# An antibody Fv against YhbY

An aspartate near the start of a helix in YhbY, a bacterial RNA-binding protein involved in ribosome assembly, faces loops from both chains of the antibody Fv followed here. Every structure and binding outcome below comes from computational prediction, and none from an assay.

Target: MITTKQRSQLKALANTLKPTVIIGKGDLTDNIINEIEVGLYNHEIVKVSALKSCESSARDMCDDVCRVLGCDPVIVVGNRFVVYKPTDKKDFEHLL

Starting design: VH: QVQLQQSGPELVKPGASVKISCKASGYTFADHAMSWVKQRPGEGPEWIGRIWPLIDLTSSTGKFKDKATLTADKSSNTAYIHLSSLTSEDSAVYFCARGGHNLFMNYWGQGTTLTVSS VL: DIQMTQSPASLSASVGEAVTITCRLSENVYDLLAWYQQKQGKSPQLLVYRASNLAEGVPSRFSGSGSGTQFSLKINSLQPEDFGTYYCQHNLNSPLTFGGGTKLEIK

Backbone model:
Amino acid sequence: MITTKQRSQLKALANTLKPTVIIGKGDLTDNIINEIEVGLYNHEIVKVSALKSCESSARDMCDDVCRVLGCDPVIVVGNRFVVYKPTDKKDFEHLL
Amino acid sequence: QVQLQQSGPELVKPGASVKISCKASGYTFADHAMSWVKQRPGEGPEWIGRIWPLIDLTSSTGKFKDKATLTADKSSNTAYIHLSSLTSEDSAVYFCARGGHNLFMNYWGQGTTLTVSS
Amino acid sequence: DIQMTQSPASLSASVGEAVTITCRLSENVYDLLAWYQQKQGKSPQLLVYRASNLAEGVPSRFSGSGSGTQFSLKINSLQPEDFGTYYCQHNLNSPLTFGGGTKLEIK
């Protein structure tokens, strides 16, 4: 679990990110979880946008993603959330 | 030590249903996805789908949508596959396999042989 | 669905030889490819995950390589216990399809 200082560093980066994963009517699906995990592996940080058609809140889906993928919540704002996980990708320059 | 113990072989008639179990030990059952795989004699494995027990999220291949139902009982650390309306095409070995997305399927059950015959 | 083509479908080789098995995919899966070994009557066993990482306990004579749409599994200094069938599998999206297999027989 990341520290308060680490979360603040990641929040600053998160403000500049564009969402790369969009969640629609079906809420979390296996393919959405796959997309987030690929993003975490390649970049360590992923911004997710939940469309208004979702039944679950962005907060609830963020919590579920973090439990399933073992990642940390960075921020939840409106219909968006950001998650972080250090990657084991070789030669990657880590964010923290 | 991670172990996946499947229920024993099944011999059933066409039209019947069967429920195959996969009991997990050696890890926190709810924290990992469980996949199910079908393999007919002389053929390669065929991924059926998986379940994330922590959030009761399931997915399956469209081919198995009306054939297979995946469930999990967190209190008994057991995953299940329920196969319905059985035909001879369903005769196969069925495996459970644990693994997250990054590790693929790194632990496998011993397999359960299903025979559907008249 | 992502189409996966393994080659060769079968091969025979002698103990001590090196063999290479390939997996071609219809779509870019980045490094999201695994290799499994299956002995007759047994469950598949993971050999390689994410293209090039050896699973725990797998001998160093196994190596995986490739990315995108073409991947290879190499077995150096083939041992008698290496006979069996080898499968690739992608993990880009559902369905997580397997290749058709490569049957390896030891002379």
């Amino acid at each position: 679990m990341i520290t308060t200082k680490q979360r603040s560093q990641l929040k600053a980066l998160a403000n500049t990110l564009k969402p790369t994963v969009i969640i629609g009517k079906g809420d979390l699906t296996d393919n959405i979880i796959n997309e987030i995990e690929v993003g975490l592996y390649n970049h360590e940080i992923v911004k997710v946008s939940a469309l208004k058609s979702c039944e679950s809140s962005a907060r609830d889906m963020c919590d579920d993603v973090c439990r399933v993928l073992g990642c940390d919540p960075v921020i939840v704002v409106g219909n968006r959330f950001v998650v972080y996980k250090p990657t084991d990708k070789k030669d990657f320059e880590h964010l923290l | 030590q991670v172990q996946l113990q499947q229920s024993g072989p099944e011999l059933v008639k066409p039209g019947a249903s069967v429920k195959i179990s996969c009991k997990a030990s050696g890890y926190t059952f709810a924290d990992h996805a469980m996949s199910w795989v079908k393999q007919r004699p002389g053929e390669g494995p065929e991924w059926i789908g998986r379940i994330w027990p922590l959030i009761d999220l399931t997915s399956s291949t469209g081919k198995f949508k009306d054939k297979a139902t995946l469930t999990a009982d967190k209190s008994s650390n057991t995953a299940y596959i329920h196969l319905s309306s059985l035909t001879s095409e369903d005769s196969a070995v069925y495996f459970c396999a644990r693994g997250g997305h990054n590790l693929f399927m790194n632990y496998w059950g011993q397999g359960t042989t299903l025979t559907v015959s008249s | 669905d992502i189409q996966m083509t393994q080659s060769p479908a079968s091969l025979s080789a002698s103990v001590g030889e090196a063999v290479t098995i390939t997996c071609r995919l219809s779509e870019n899966v980045y490094d999201l490819l695994a290799w499994y070994q299956q002995k007759q009557g047994k469950s598949p066993q993971l050999l390689v995950y994410r293209a090039s990482n050896l699973a725990e306990g797998v001998p160093s004579r196994f190596s995986g390589s490739g990315s995108g749409t073409q991947f290879s599994l190499k077995i150096n200094s083939l041992q008698p216990e290496d006979f069996g069938t080898y499968y690739c599998q992608h993990n880009l999206n559902s369905p997580l399809t397997f290749g058709g297999g490569t049957k390896l027989e030891i002379k």

Binder residues are marked VH or VL and numbered sequentially along each chain, not by an antibody scheme; unmarked residues belong to the target. The aspartate is Asp30. Each mutant is built from, and compared with, the best design so far, called the working design.

## Around Asp30

The first mutant has tyrosine in place of VH Trp52, proline in place of VH Met105, asparagine in place of VL Tyr30 and aspartate in place of VL Ser52. The tryptophan hydrogen-bonds to Asp30 and rests on Ile33 and Val68, the serine grazes Lys90, and the other two make no lasting contact. Predicted affinity is higher, and all four swaps enter the working design. VH Tyr52 keeps the tryptophan's contacts and also packs against Asp30, while VL Asp52 gains a backbone hydrogen bond to Lys90. Either might help, but no swap can be credited alone.

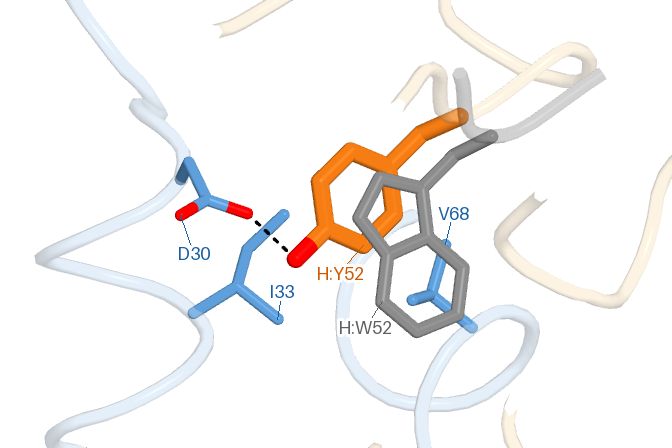
Tyrosine in place of VH Trp52 beside Asp30, Ile33 and Val68, with the old side chain gray, the new one orange and target residues blue. In every panel, a dashed line is a polar contact in that particular model; the text follows the consensus of the predictions, so the two can differ.

Next comes arginine in place of VH Ser59, which lies against Asp30. The modelled interface deteriorates. The arginine settles on Thr29 without forming a salt bridge to Asp30, so it may be too long to use its charge here.

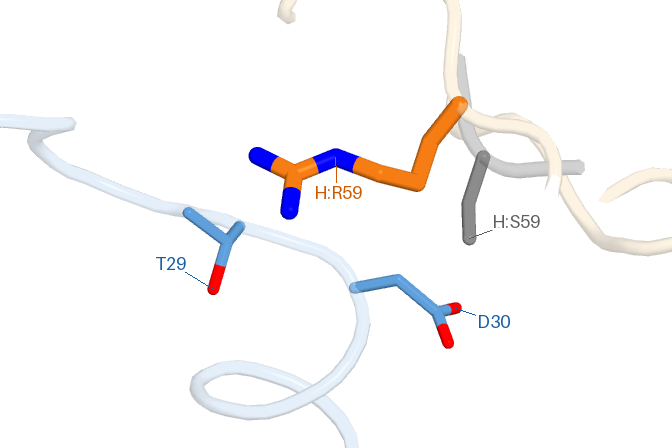
Arginine in place of VH Ser59, with Thr29 and Asp30.

## The helix face and its flanks

One mutant combines methionine in place of VH Ile55, tyrosine in place of VH Leu57, isoleucine in place of VH Leu103 and aspartate in place of VL Asn93. VH Ile55 touches Leu28 and Asp64, VH Leu57 touches Thr29, VH Leu103 covers Asn34, Glu37 and Leu69, and VL Asn93 brushes Asn31 and Asn34. It is a much poorer predicted binder. No reliable pose emerges, so contacts cannot identify the cause.

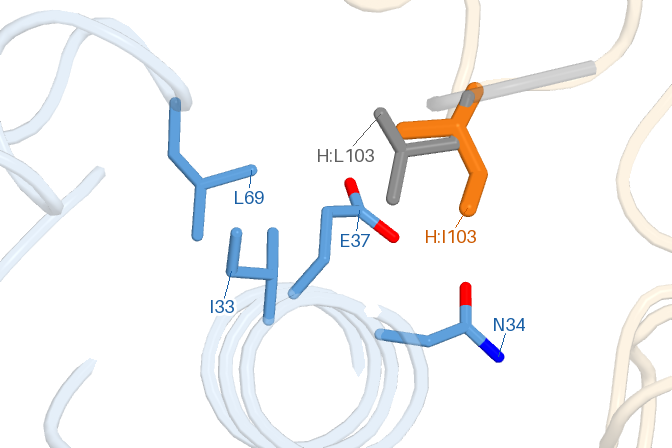
Isoleucine in place of VH Leu103, laid onto the earlier design's pose near Ile33, Asn34, Glu37 and Leu69.

Phenylalanine in place of VL Tyr49 removes a framework hydroxyl that hydrogen-bonds to Asp88. Predicted affinity is about the same, and the tyrosine stays. The phenylalanine hardly reaches Asp88, suggesting that this peripheral bond contributes little.

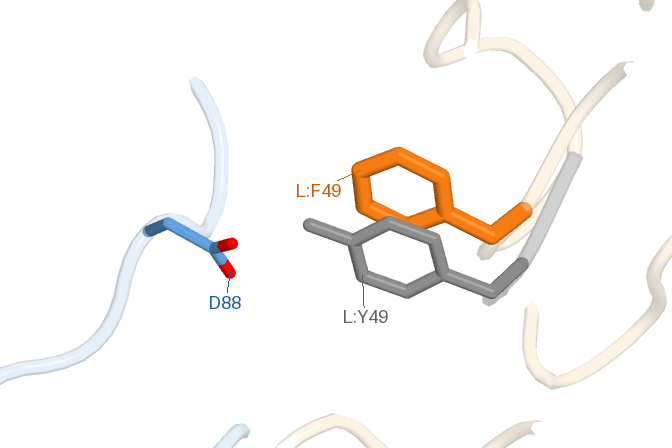
Phenylalanine in place of VL Tyr49, with Asp88.

Leucine in place of VH Tyr52 changes the residue spanning Asp30, Ile33 and Val68. The modelled interface deteriorates sharply. Leucine retains only Val68. Tyrosine and tryptophan both offer a broad ring and a hydrogen-bond donor, which probably suits a carboxylate lying beside hydrophobic side chains.

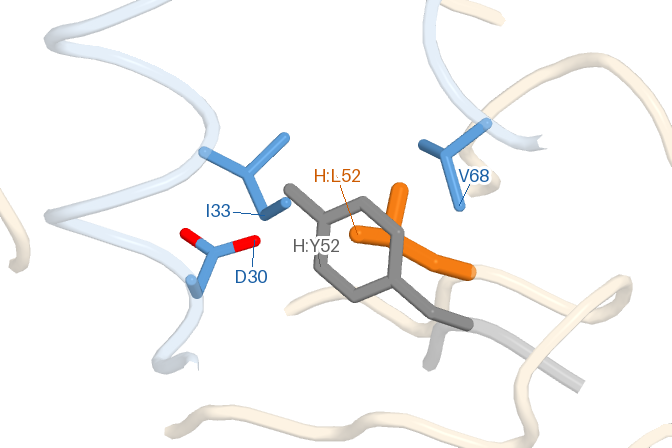
Leucine in place of VH Tyr52, with Asp30, Ile33 and Val68.

Another combination puts serine in place of VH Ile55, isoleucine in place of VH Leu103, valine in place of VL Tyr49 and glutamine in place of VL Asn93. The old residues reach from Leu28 across the Asn34 helix to Asp88. Predicted affinity is far lower, and the model cannot place the binder with confidence. Both unplaced mutants alter VH Ile55, VH Leu103 and VL Asn93, leaving the blame unresolved.

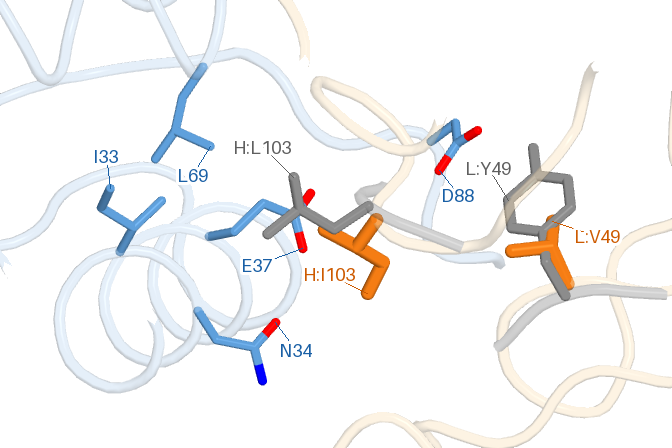
Isoleucine in place of VH Leu103 and valine in place of VL Tyr49, laid onto the earlier design's pose near Ile33, Asn34, Glu37, Leu69 and Asp88.

## Asp30, Thr29 and Arg67

Histidine in place of VH Arg50 alters the salt-bridge partner of Asp30. The result is a much poorer predicted binder. Histidine still hydrogen-bonds to Asp30, but it is shorter and mostly uncharged, and VH Leu103 slips off Asn34 and Glu37.

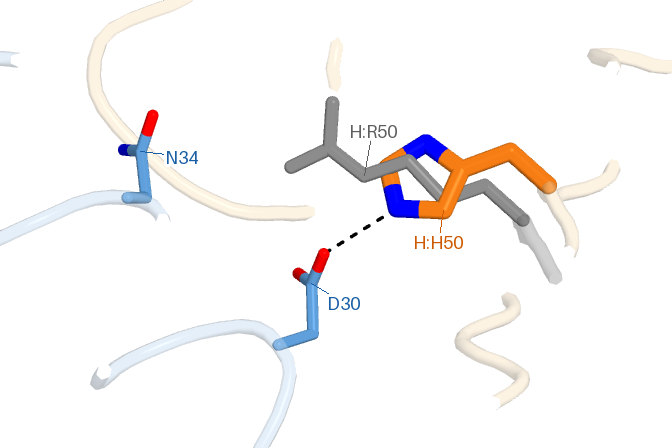
Histidine in place of VH Arg50, with Asp30 and Asn34.

Glutamine in place of VH Arg50 changes the same salt bridge. Predicted affinity is again far lower. Glutamine also hydrogen-bonds to Asp30, so the two mutants together suggest that a hydrogen bond cannot replace arginine's charge and reach.

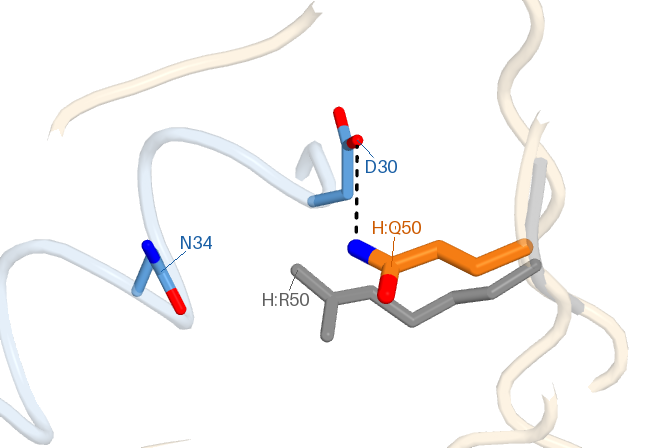
Glutamine in place of VH Arg50, with Asp30 and Asn34.

With lysine in place of VH Leu57, the side chain resting on Thr29 becomes charged. The modelled interface deteriorates greatly. Lysine shifts to Leu28 and finds no salt bridge, and VH Leu103 loses Asn34. A compact nonpolar side chain probably fits this spot better.

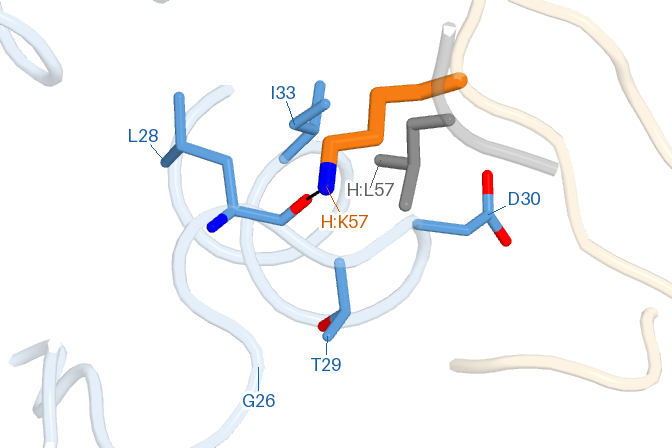
Lysine in place of VH Leu57, with Leu28, Thr29, Asp30 and Ile33.

Glutamate in place of VH Asp31 lengthens an acid that pairs with Arg67. Predicted affinity hardly moves, and the aspartate stays. Glutamate only skims Arg67 and Val68, so that salt bridge appears dispensable.

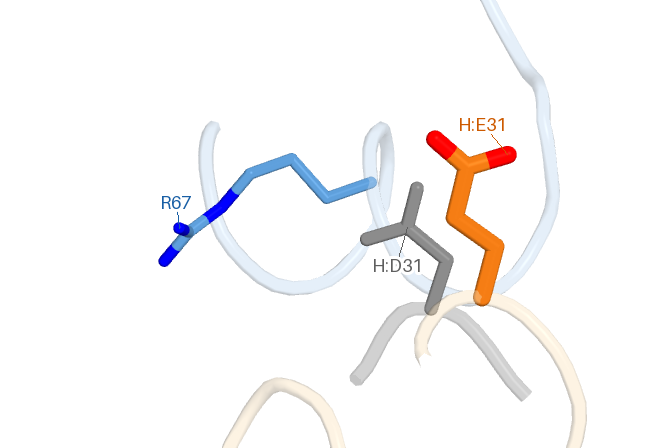
Glutamate in place of VH Asp31, with Arg67.

Glutamate in place of VH Asp31 returns alongside tyrosine in place of VH Leu57, phenylalanine in place of VL Tyr49 and threonine in place of VL Asp52. The old residues contact Arg67, Thr29, Asp88 and Lys90, respectively. This is a far poorer predicted binder. VH Tyr57 spreads over Thr29, Asp30 and Ile33 and bonds to the Asp30 backbone, while the other three contacts vanish. The glutamate and phenylalanine are each neutral alone, so suspicion falls on the other two swaps or on accumulated losses.

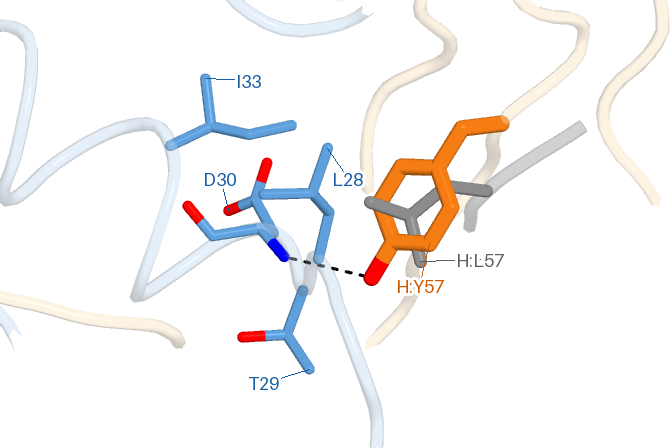
Tyrosine in place of VH Leu57, with Leu28, Thr29, Asp30 and Ile33.

## Asn34 and its neighbors

Glutamine in place of VL Asn91 extends a residue that hydrogen-bonds to Asn34 through both backbone and side chain. Predicted affinity is much higher, and the swap joins the working design. Glutamine keeps only the backbone bond, while VH His101 gains a backbone bond to Lys85. The longer amide may let the loops settle differently, though the contacts do not explain so large a gain.

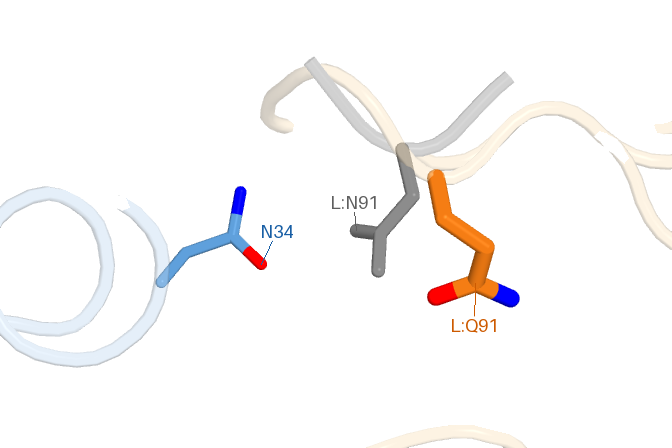
Glutamine in place of VL Asn91, with Asn34.

The next mutant carries phenylalanine in place of VH Tyr52, aspartate in place of VH Ser59, lysine in place of VH Leu103 and arginine in place of VL Asn53. The first two old residues meet Asp30, the leucine covers Ile33, Asn34, Glu37 and Leu69, and the asparagine grazes Tyr41 and Asp88. Predicted affinity is far lower, with no trustworthy pose. A lost hydroxyl, an acid beside Asp30 and a charge against hydrophobic residues are all plausible causes.

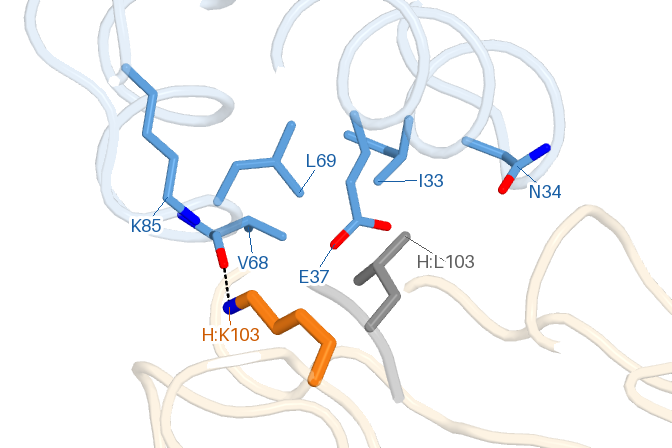
Lysine in place of VH Leu103, with Ile33, Asn34, Glu37 and Leu69.

Then come glutamate in place of VH Asp31, histidine in place of VH Arg50, methionine in place of VH Tyr52 and histidine in place of VH Asn102. These positions pair with Arg67, pair with Asp30, span Asp30 to Val68, and graze Glu37 and Lys85, respectively. The modelled interface deteriorates severely. Both salt bridges disappear and the methionine holds only Ile33, although VH His102 gains a backbone bond to Glu37. VH His50, already costly alone, could account for much of this.

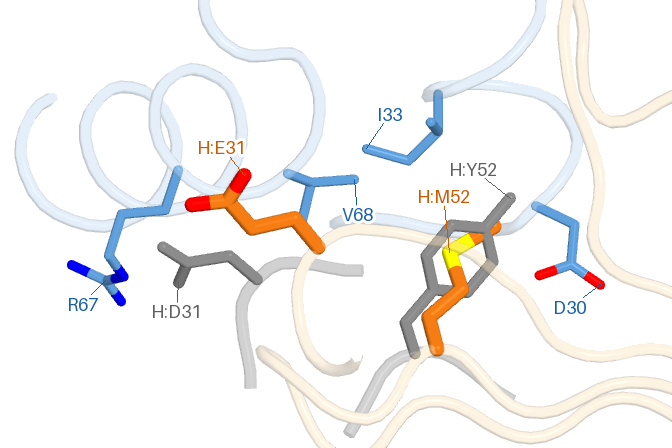
Methionine in place of VH Tyr52 and glutamate in place of VH Asp31, with Asp30, Ile33, Arg67 and Val68.

Isoleucine in place of VL Pro95 changes a residue with no stable target contact. The modelled interface improves, and the swap is carried forward. Isoleucine makes no such contact either, but VH Ser59 gains a hydrogen bond to Asp30 and VL Ser94 gains one to Asn31, while backbone bonds to Asn34 and Lys85 lapse. The effect is presumably indirect, through the shape of the loop.

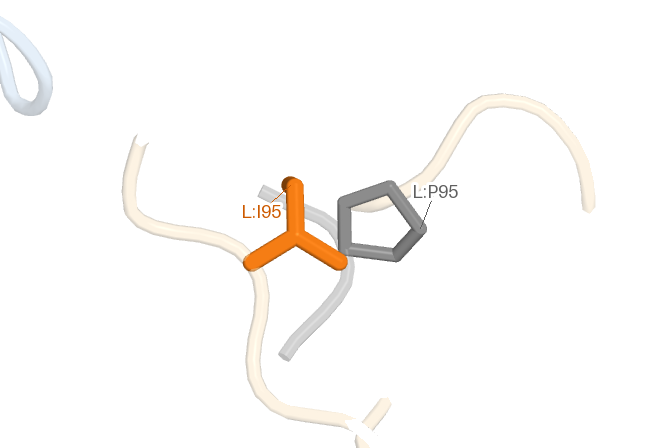
Isoleucine in place of VL Pro95, with no target residue close enough to draw.

## Asp64 and Tyr41

Asparagine in place of VH Ile55 makes a side chain lying against Leu28 and Asp64 polar. Predicted affinity is essentially unchanged, and the isoleucine stays. Asparagine just brushes Asp64, suggesting that this packing matters little.

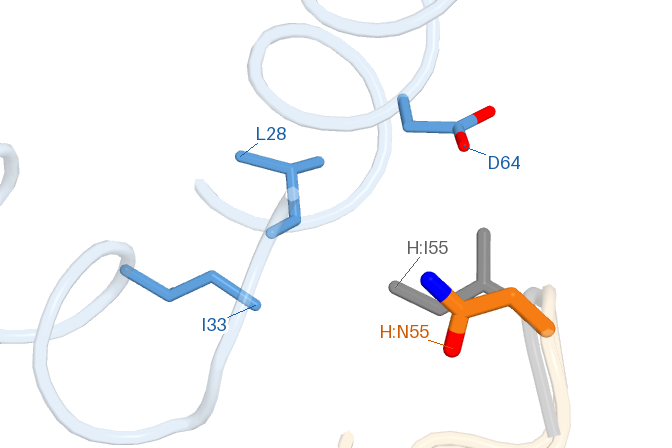
Asparagine in place of VH Ile55, with Leu28, Ile33 and Asp64.

Tyrosine in place of VL Asp31 enlarges a residue that skims Tyr41 and Asn42. The mutant is an equally good predicted binder and is not adopted. The ring packs against Tyr41, but VL Asn53 loses its hydrogen bond there, so the changes may cancel.

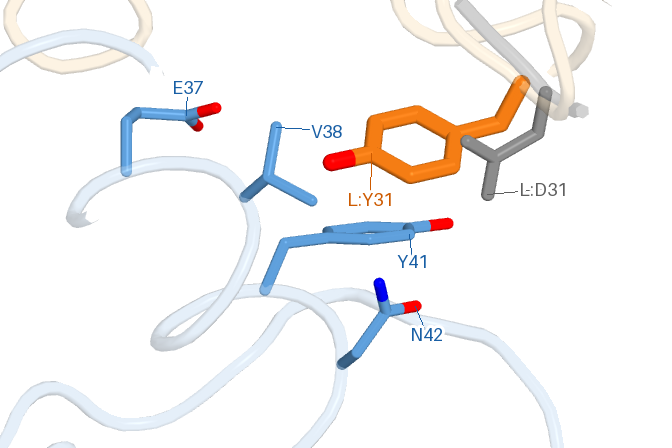
Tyrosine in place of VL Asp31, with Glu37, Val38, Tyr41 and Asn42.

## The whole interface

The best design overall carries VH Tyr52 and VH Pro105 with VL Asn30, VL Asp52, VL Gln91 and VL Ile95. Its interface is confidently modelled, and its predicted affinity is far higher than at the start.

Final design: VH: QVQLQQSGPELVKPGASVKISCKASGYTFADHAMSWVKQRPGEGPEWIGRIYPLIDLTSSTGKFKDKATLTADKSSNTAYIHLSSLTSEDSAVYFCARGGHNLFPNYWGQGTTLTVSS VL: DIQMTQSPASLSASVGEAVTITCRLSENVNDLLAWYQQKQGKSPQLLVYRADNLAEGVPSRFSGSGSGTQFSLKINSLQPEDFGTYYCQHQLNSILTFGGGTKLEIK

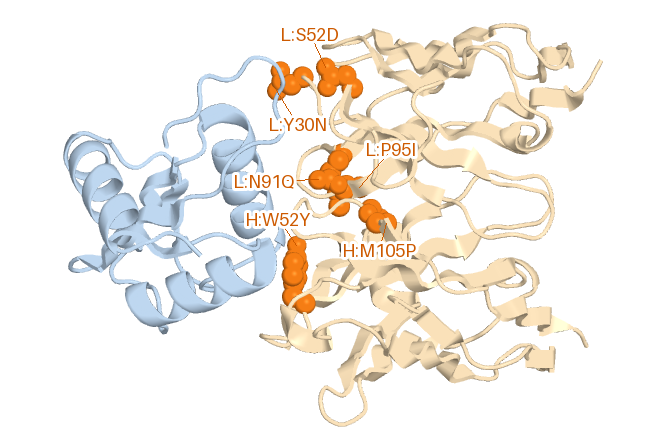
The final complex, with the target pale blue, the binder pale orange and side chains that differ from the start as orange spheres.

The predictions favor surrounding Asp30 with a salt bridge from VH Arg50, a hydrogen-bonding aromatic ring at VH 52 that also covers Ile33 and Val68, and a small serine at VH 59. They favor leucine at VH 57 against Thr29, glutamine at VL 91 beside Asn34 and isoleucine behind the interface at VL 95. VH Leu103 seems worth keeping against Ile33 and Leu69, although it is never changed alone.

Contacts with Arg67, Asp88, Asp64 and Tyr41 tolerate the single swaps tried. The predictions argue against weakening the positive charge at VH 50, replacing the ring at VH 52 with an aliphatic side chain, or putting long basic side chains at VH 57 or VH 59.